# Nanobody mutations against the DRBM domain of ribonuclease 3

Target, the DRBM domain of *Clostridium acetobutylicum* ribonuclease 3: DYKTRLQEILQSKGKTDIKYTLVRHEGPPHRRKFFVNLNFDNDVKSTGEGYTKKDAEQDAACKALKGLDN

Starting nanobody (VHH): EVQLVESGGGLVQPGGSLRLSCAASGVTSDQNKMGWFRQAPGKGREFVATHNSVLGIERTNYADSVKGRFTISRDNAGNSVYLQMNSLRAEDTAVYYCLFRPIILSGTGTAPPYWGQGTQVTVSS

Backbone model:
């Protein structure tokens, strides 16, 4: 679970105000695409997309985890 | 748009020290990797050290051949990176290149790396 792993890593570094914010959605009702921002320290740190809000949040967390491993 | 200015290379005796500097300009993101690679004559470009700054978290990585002897650091603004090289050996002789790579946490693209022109380090008696 990308969201859980990211939360654990950030909490271990003292970063605790982690939020996912739905920015927009688009597309037909039966194939709606969601876009979310991952925020902390009052700043957007990554963005994600998916066909559910949960999938979009996982995508944003995955991108953040990949950035940490680079 | 990103420009890298390297300095600090030179000629030094074995066991000596040098400090390399690399100043980046045109940087628009606080999420990036900076670091150093080197290239000895007749060899490919080899990883030396990196300093990643992502999500307010800093990480350093070193090649095994330099661990304990080299230290990478950044200034407080994060736009300059330094390589302190101690206990230098003949095999450290190379052109040292500064690396800058933006880390993009949105969209689908990957950012290309930026390289400096290199600074020569020569370790010789």
């Amino acid at each position: 679970d990308y969201k859980t792993r990211l939360q654990e890593i950030l909490q271990s570094k003292g970063k605790t105000d982690i939020k996912y914010t739905l920015v927009r959605h688009e597309g037909p009702p039966h194939r709606r695409k969601f876009f979310v921002n991952l925020n902390f320290d009052n700043d957007v740190k990554s963005t994600g997309e998916g066909y559910t809000k949960k999938d979009a949040e996982q995508d944003a967390a995955c991108k953040a985890l990949k950035g940490l491993d680079n | 748009e990103v420009q890298l200015v390297e300095s600090g290379g030179g000629l030094v005796q074995p066991g000596g020290s040098l400090r390399l500097s690399c100043a980046a300009s045109g940087v628009t993101s606080d999420q990036n990797k900076m670091g150093w690679f080197r290239q000895a004559p007749g060899k490919g470009r080899e990883f030396v050290a990196t300093h990643n700054s992502v999500l307010g978290i800093e990480r350093t990585n070193y090649a095994d051949s330099v661990k304990g002897r080299f230290t990478i650091s950044r200034d407080n603004a994060g736009n300059s990176v330094y390589l302190q090289m101690n206990s230098l050996r003949a095999e450290d002789t190379a052109v040292y290149y500064c690396l800058f790579r933006p880390i993009i946490l949105s969209g689908t693209g990957t950012a290309p790396p930026y390289w400096g022109q290199g600074t020569q380090v020569t370790v010789s008696s």

The target site comprises helix residues Leu10, Lys13, Lys63, Ala64 and Lys66 to Asp69, strand residues Phe40, Lys45 and Ser46, and loop residues Lys15, Asp41 and Asn70. Both chains are numbered sequentially, without an antibody numbering scheme.

All structures and binding outcomes here are predictions, with no measured affinity behind them. Each mutant is compared with the parent sequence, the best design so far, and replaces it only if it does better. The starting nanobody has no reliable pose on the target.

## L55F/L105I

L55F/L105I is predicted to improve binding. A defined pose emerges, with CDR2 Phe55 against target Phe40, Lys45, Ala64 and Leu68, and CDR3 Ile105 against target Ser46. An aromatic ring plausibly fills this largely nonpolar patch better than leucine, although the two mutations are not separated. Both are carried forward.

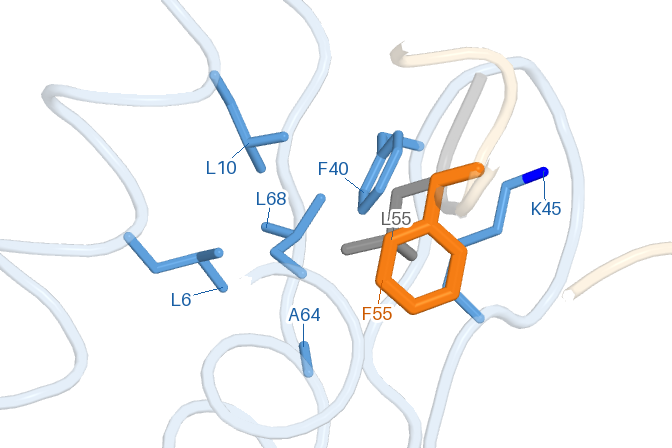
L55F near target Phe40, Lys45, Ala64 and Leu68, with the old side chain gray, the new one orange and target residues blue. In every panel, a dashed line is a polar contact in that particular model; a bond that most other predictions lack is treated as absent in the text.

## N52S/F55M/I57A

With N52S/F55M/I57A, computed binding goes down sharply, and the pose becomes uncertain. In the parent's CDR2, Asn52 hydrogen-bonds to the backbone of target Asn70, and Ile57 lies against target Lys13, Lys15 and Leu68. Serine and alanine probably fall short of these partners, while methionine lacks the flat face of Phe55.

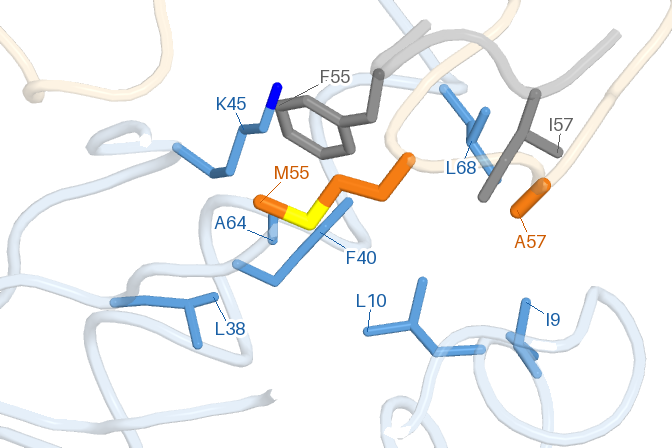
F55M and I57A near target Leu10, Phe40, Lys45 and Leu68.

## F55L/R101Q

F55L/R101Q comes out behind in the prediction and has no dependable pose. CDR3 Arg101 has no persistent target contact to lose, so the likelier cause is removal of the Phe55 ring from target Phe40 and its neighbours.

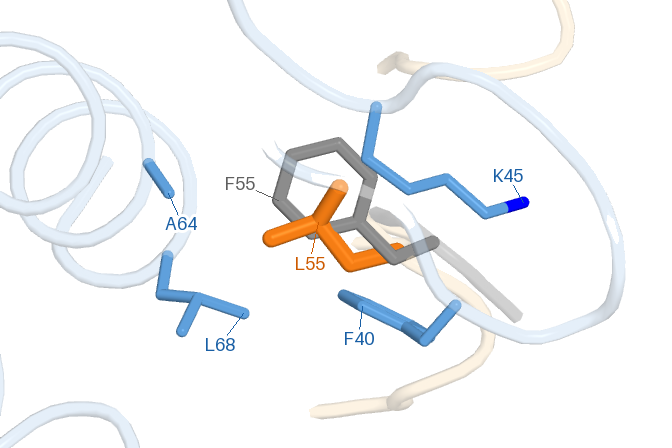
F55L near target Phe40, Lys45, Ala64 and Leu68.

## N52K/I105G/S106T

The modelled interface deteriorates severely with N52K/I105G/S106T, leaving no clear pose. Lysine is a poor geometric match for the Asn52 hydrogen bond, and glycine removes the side chain that meets target Ser46. Ser106 only grazes target Lys63, so its replacement may matter less.

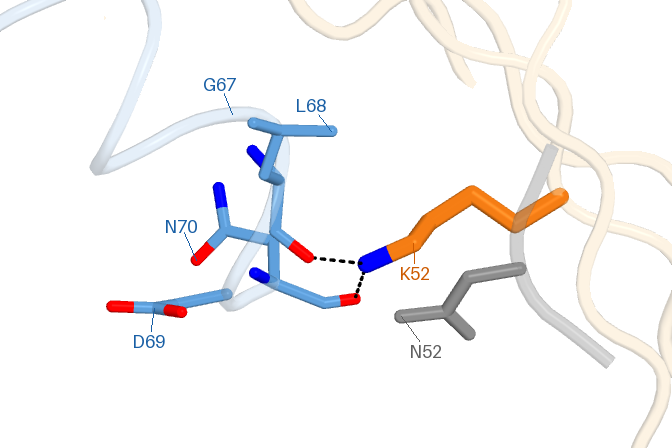
N52K near target Gly67, Leu68, Asp69 and Asn70.

## N52S/I104F/I105V

N52S/I104F/I105V is inferior by the score, and its placement is unresolved. Shortening Asn52 and Ile105 may weaken their respective contacts with target Asn70 and Ser46. CDR3 Ile104 has no stable contact in the parent.

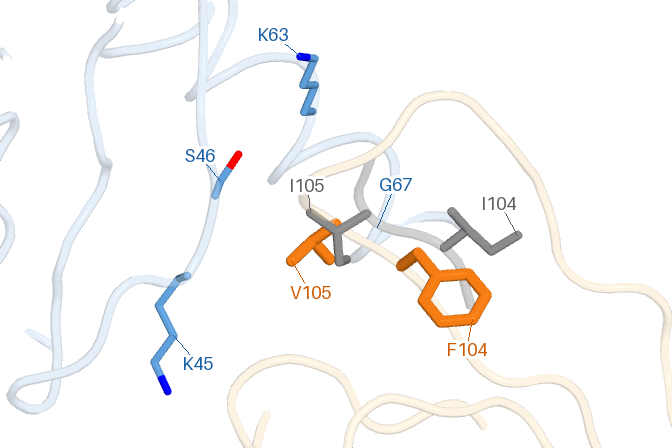
I105V and I104F near target Lys45, Ser46, Lys63 and Gly67.

## V54F/I103L

V54F/I103L is predicted to impair binding greatly. CDR2 Val54 rests on target Gly67 and Leu68, and CDR3 Ile103 on Gly67 and Asn70, but the mutant has no settled pose. Glycine lets these side chains approach the helix closely, which may leave little room for a ring or different branching.

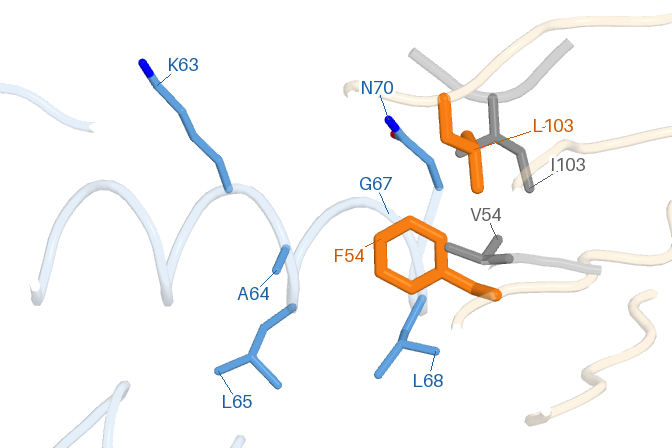
V54F and I103L near target Ala64, Gly67, Leu68 and Asn70.

## F55L/I57R

Computed binding drops steeply for F55L/I57R, and the pose is lost. Besides giving up the Phe55 ring, the mutant replaces the nonpolar packing of Ile57 with a positive charge that target Lys13 and Lys15 may repel.

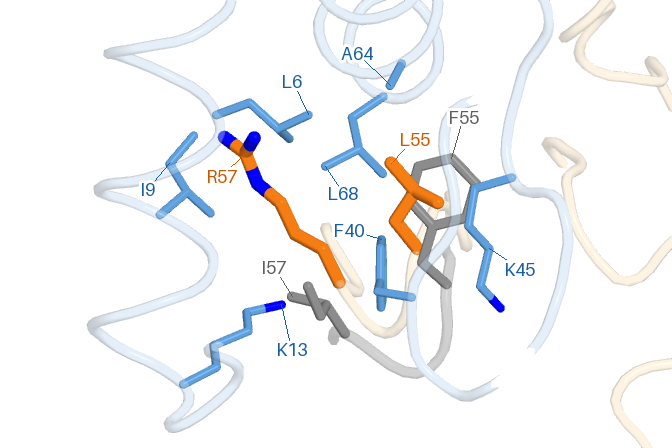
F55L and I57R near target Lys13, Phe40, Lys45 and Leu68.

## N52E/F55Y/S106W

N52E/F55Y/S106W falls far behind in the prediction, with no credible placement. Glutamate cannot donate a side-chain hydrogen bond as Asn52 can, and tyrosine brings a hydroxyl to the nonpolar Phe55 patch. Tryptophan adds considerable bulk where Ser106 only brushes target Lys63. Any of these could be responsible.

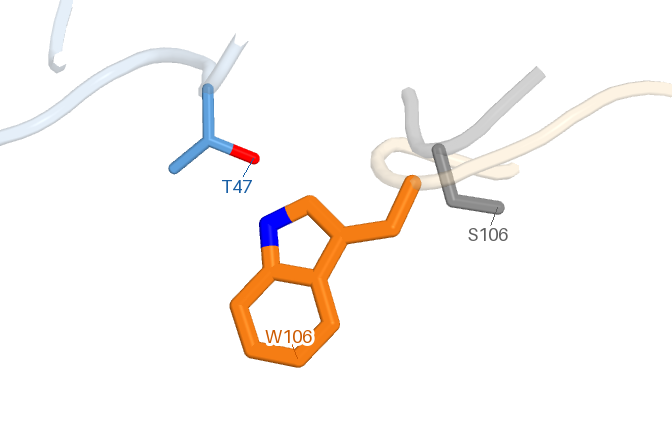
S106W near target Thr47, with the mutant overlaid on the parent's pose.

## K33E/F55W/I57L

For K33E/F55W/I57L, the modelled interface deteriorates greatly and no firm pose remains. CDR1 Lys33 has only a marginal contact with target Asn70, though its charge reversal could matter. The other mutations keep positions 55 and 57 hydrophobic, suggesting that shape also counts around target Leu68.

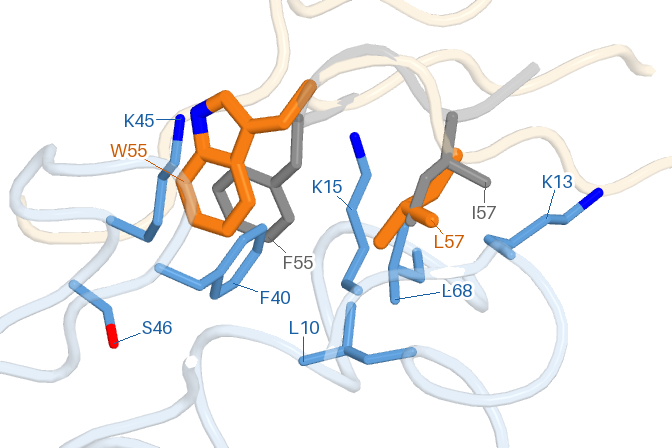
F55W and I57L near target Lys13, Lys15, Phe40 and Leu68.

## R101Q/I104F/G107V

With R101Q/I104F/G107V, computed binding goes up. None of these CDR3 positions contacts the target consistently, before or after, so their contacts do not explain the gain. An effect on loop conformation is possible, since valine restricts the backbone more than glycine. All three mutations join the parent sequence.

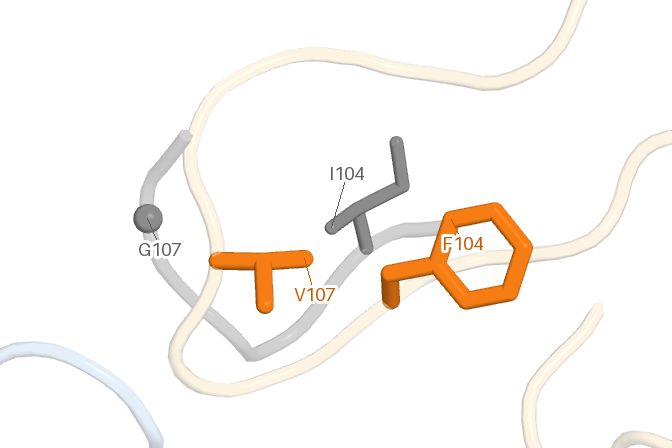
G107V and I104F, with no target residue close enough to draw.

## Q31N/S53D/G109P

Q31N/S53D/G109P leaves computed binding essentially unchanged. The mutated positions, in CDR1, CDR2 and CDR3 respectively, remain without lasting target contacts. Elsewhere, binder Arg59 trades a hydrogen bond to the target Asn70 backbone for a salt bridge with Asp69, and Ile105 gains packing on target Lys63. These shifts may offset each other, and the parent sequence is retained.

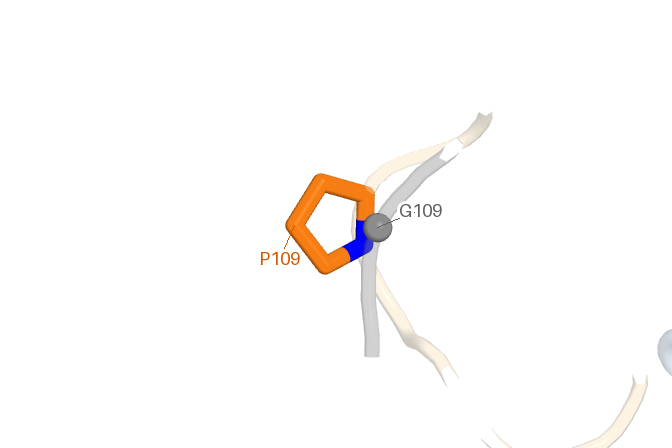
G109P, with no target residue close enough to draw.

## Q31S/N52G/S53D

Q31S/N52G/S53D is predicted to impair binding. The pose survives, but Gly52 lacks the hydrogen bond to the target Asn70 backbone, and Ile105 shifts from target Ser46 to Lys63. Positions 31 and 53 make no regular contact in either design, so the missing Asn52 amide is the most direct explanation.

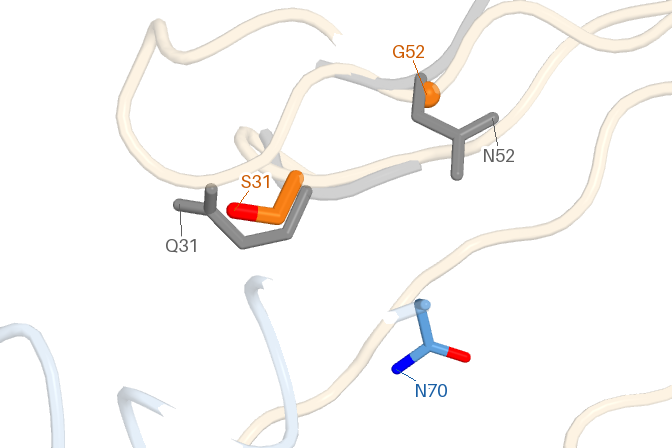
N52G and Q31S, with target Asn70 drawn.

## R59E/I105W/S106M

R59E/I105W/S106M is far inferior by the score and cannot be placed reliably. In the parent, CDR2 Arg59 hydrogen-bonds to the backbone of target Leu68 and Asn70, Ile105 meets Ser46 and Gly67, and Ser106 hydrogen-bonds to the Thr47 backbone. Glutamate removes a donor and puts negative charge near target Asp69, while the larger CDR3 residues may crowd the surface.

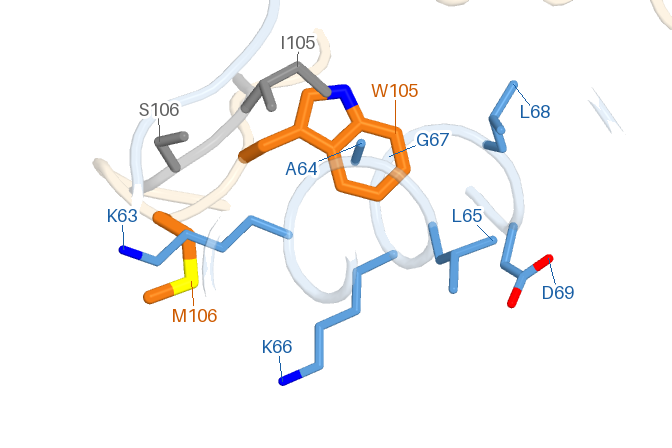
I105W and S106M near target Lys63, Ala64, Gly67 and Leu68, with the mutant overlaid on the parent's pose.

## Q31N/G109P/A111G

The modelled interface improves greatly with Q31N/G109P/A111G. Pro109 now packs against target Lys66 and Asn70, where Gly109 had no stable contact, while positions 31 and 111 still have none. Binder Ile105 and Val107 gain packing on target Lys63, and Thr110 hydrogen-bonds to Asn70, although Ser106 loses its bond to Thr47.

Q31N and G109P bring no gain alongside S53D, so proline alone is an incomplete explanation. Gly111 may let the stiffened loop settle on the helix, or Asp53 may mask the benefit in the earlier mutant. All three mutations are carried forward.

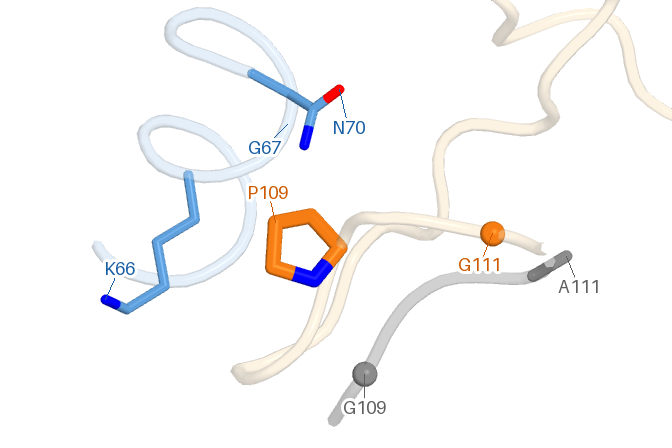
G109P and A111G near target Lys66, Gly67 and Asn70, with the previous binder overlaid on the new pose.

## R59Y/F104Y/P109N

Computed binding goes down heavily with R59Y/F104Y/P109N, and the pose is no longer defined. Tyrosine is unlikely to reproduce the Arg59 hydrogen bonds to the backbone of target Asp69 and Asn70. Asparagine gives up the rigid Pro109 ring that lies on Lys66 and Asn70, whereas Phe104 only skims target Gly67.

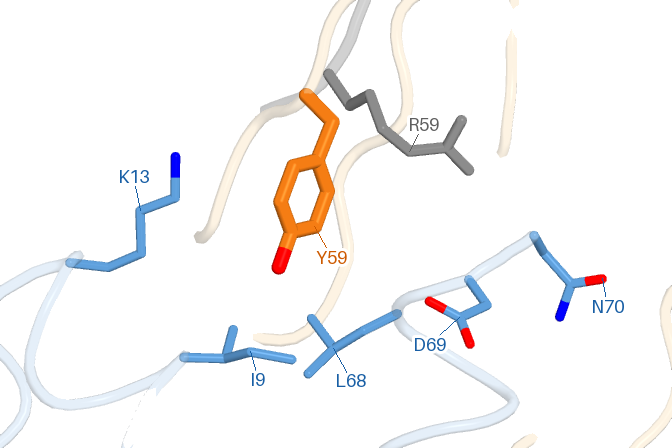
R59Y near target Lys13, Leu68, Asp69 and Asn70.

## K33L/F55M/I103H

K33L/F55M/I103H comes out well behind in the prediction, without a trustworthy pose. Phe55 now supplies a backbone hydrogen bond to target Lys15 as well as its packing, and flexible methionine may hold this position less firmly. Histidine adds polarity where Ile103 meets target Gly67 and Asn70, while Lys33 has little contact to lose.

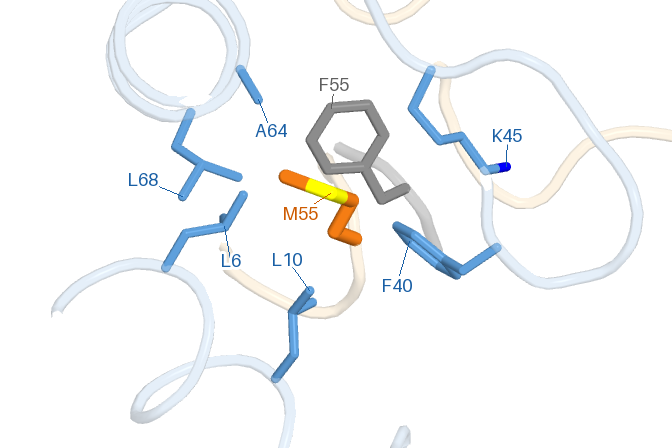
F55M near target Leu10, Phe40, Lys45, Ala64 and Leu68.

## I57E/F104S/T110L

I57E/F104S/T110L is predicted to impair binding severely, and its position on the target is uncertain. Glutamate could in principle pair with target Lys13 or Lys15, but it sacrifices the nonpolar packing of Ile57 on these residues and Leu68. Leucine removes the Thr110 hydroxyl that can bond to target Asn70, and serine drops the peripheral Phe104 ring.

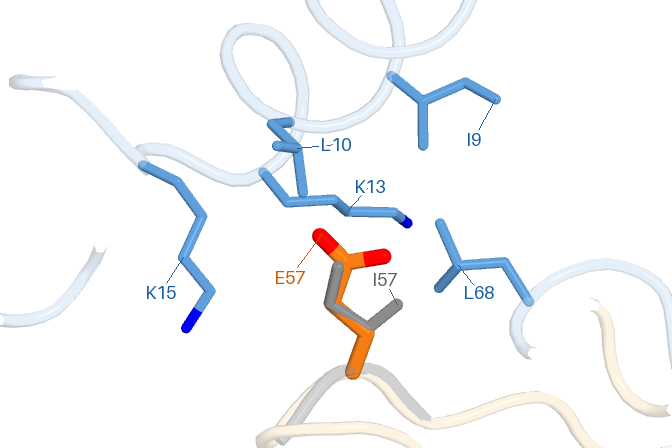
I57E near target Leu10, Lys13, Lys15 and Leu68, with the mutant overlaid on the parent's pose.

## Final design and site preferences

The best design carries Q31N/L55F/R101Q/I104F/L105I/G107V/G109P/A111G. Its predicted binding is far better than that of the starting nanobody, although confidence in the interface is only moderate.

Final sequence: EVQLVESGGGLVQPGGSLRLSCAASGVTSDNNKMGWFRQAPGKGREFVATHNSVFGIERTNYADSVKGRFTISRDNAGNSVYLQMNSLRAEDTAVYYCLFQPIFISVTPTGPPYWGQGTQVTVSS

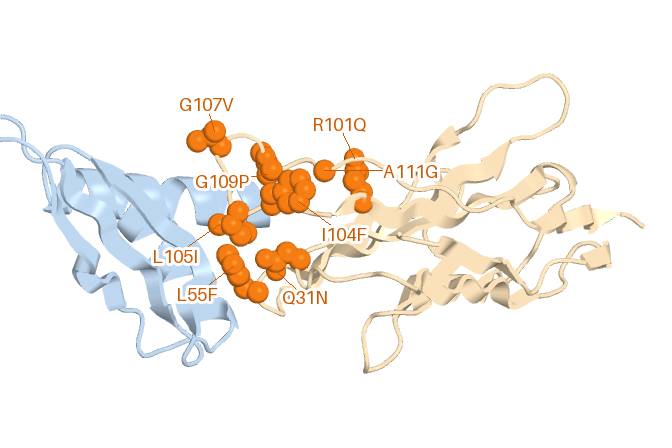
The whole final complex, with the target pale blue, the binder pale orange and side chains that differ from the start as orange spheres.

The predictions favor a hydrophobic CDR2 cluster around target Leu68. Phe55 covers the patch that includes Phe40, Lys45 and Ala64, flanked by compact, branched Val54 and Ile57. In CDR3, they favor nonpolar side chains along the target's last helix: Ile103 at Gly67, Ile105 between Ser46 and Lys63, Val107 at Lys63, and Pro109 at Lys66, in a loop that also carries Gly111. Hydrogen-bonding side chains at Asn52, Arg59 and Thr110 secure the end of the target chain at Asp69 and Asn70.

Mutations to avoid in these models include leucine, methionine, tyrosine or tryptophan at binder position 55, and a charge of either sign at 57. So do added bulk at 54, a much smaller or larger residue at 105, and loss of the polar groups at 52, 59 or 110. Because every mutant combines several mutations, these preferences are inferences from combinations rather than isolated effects.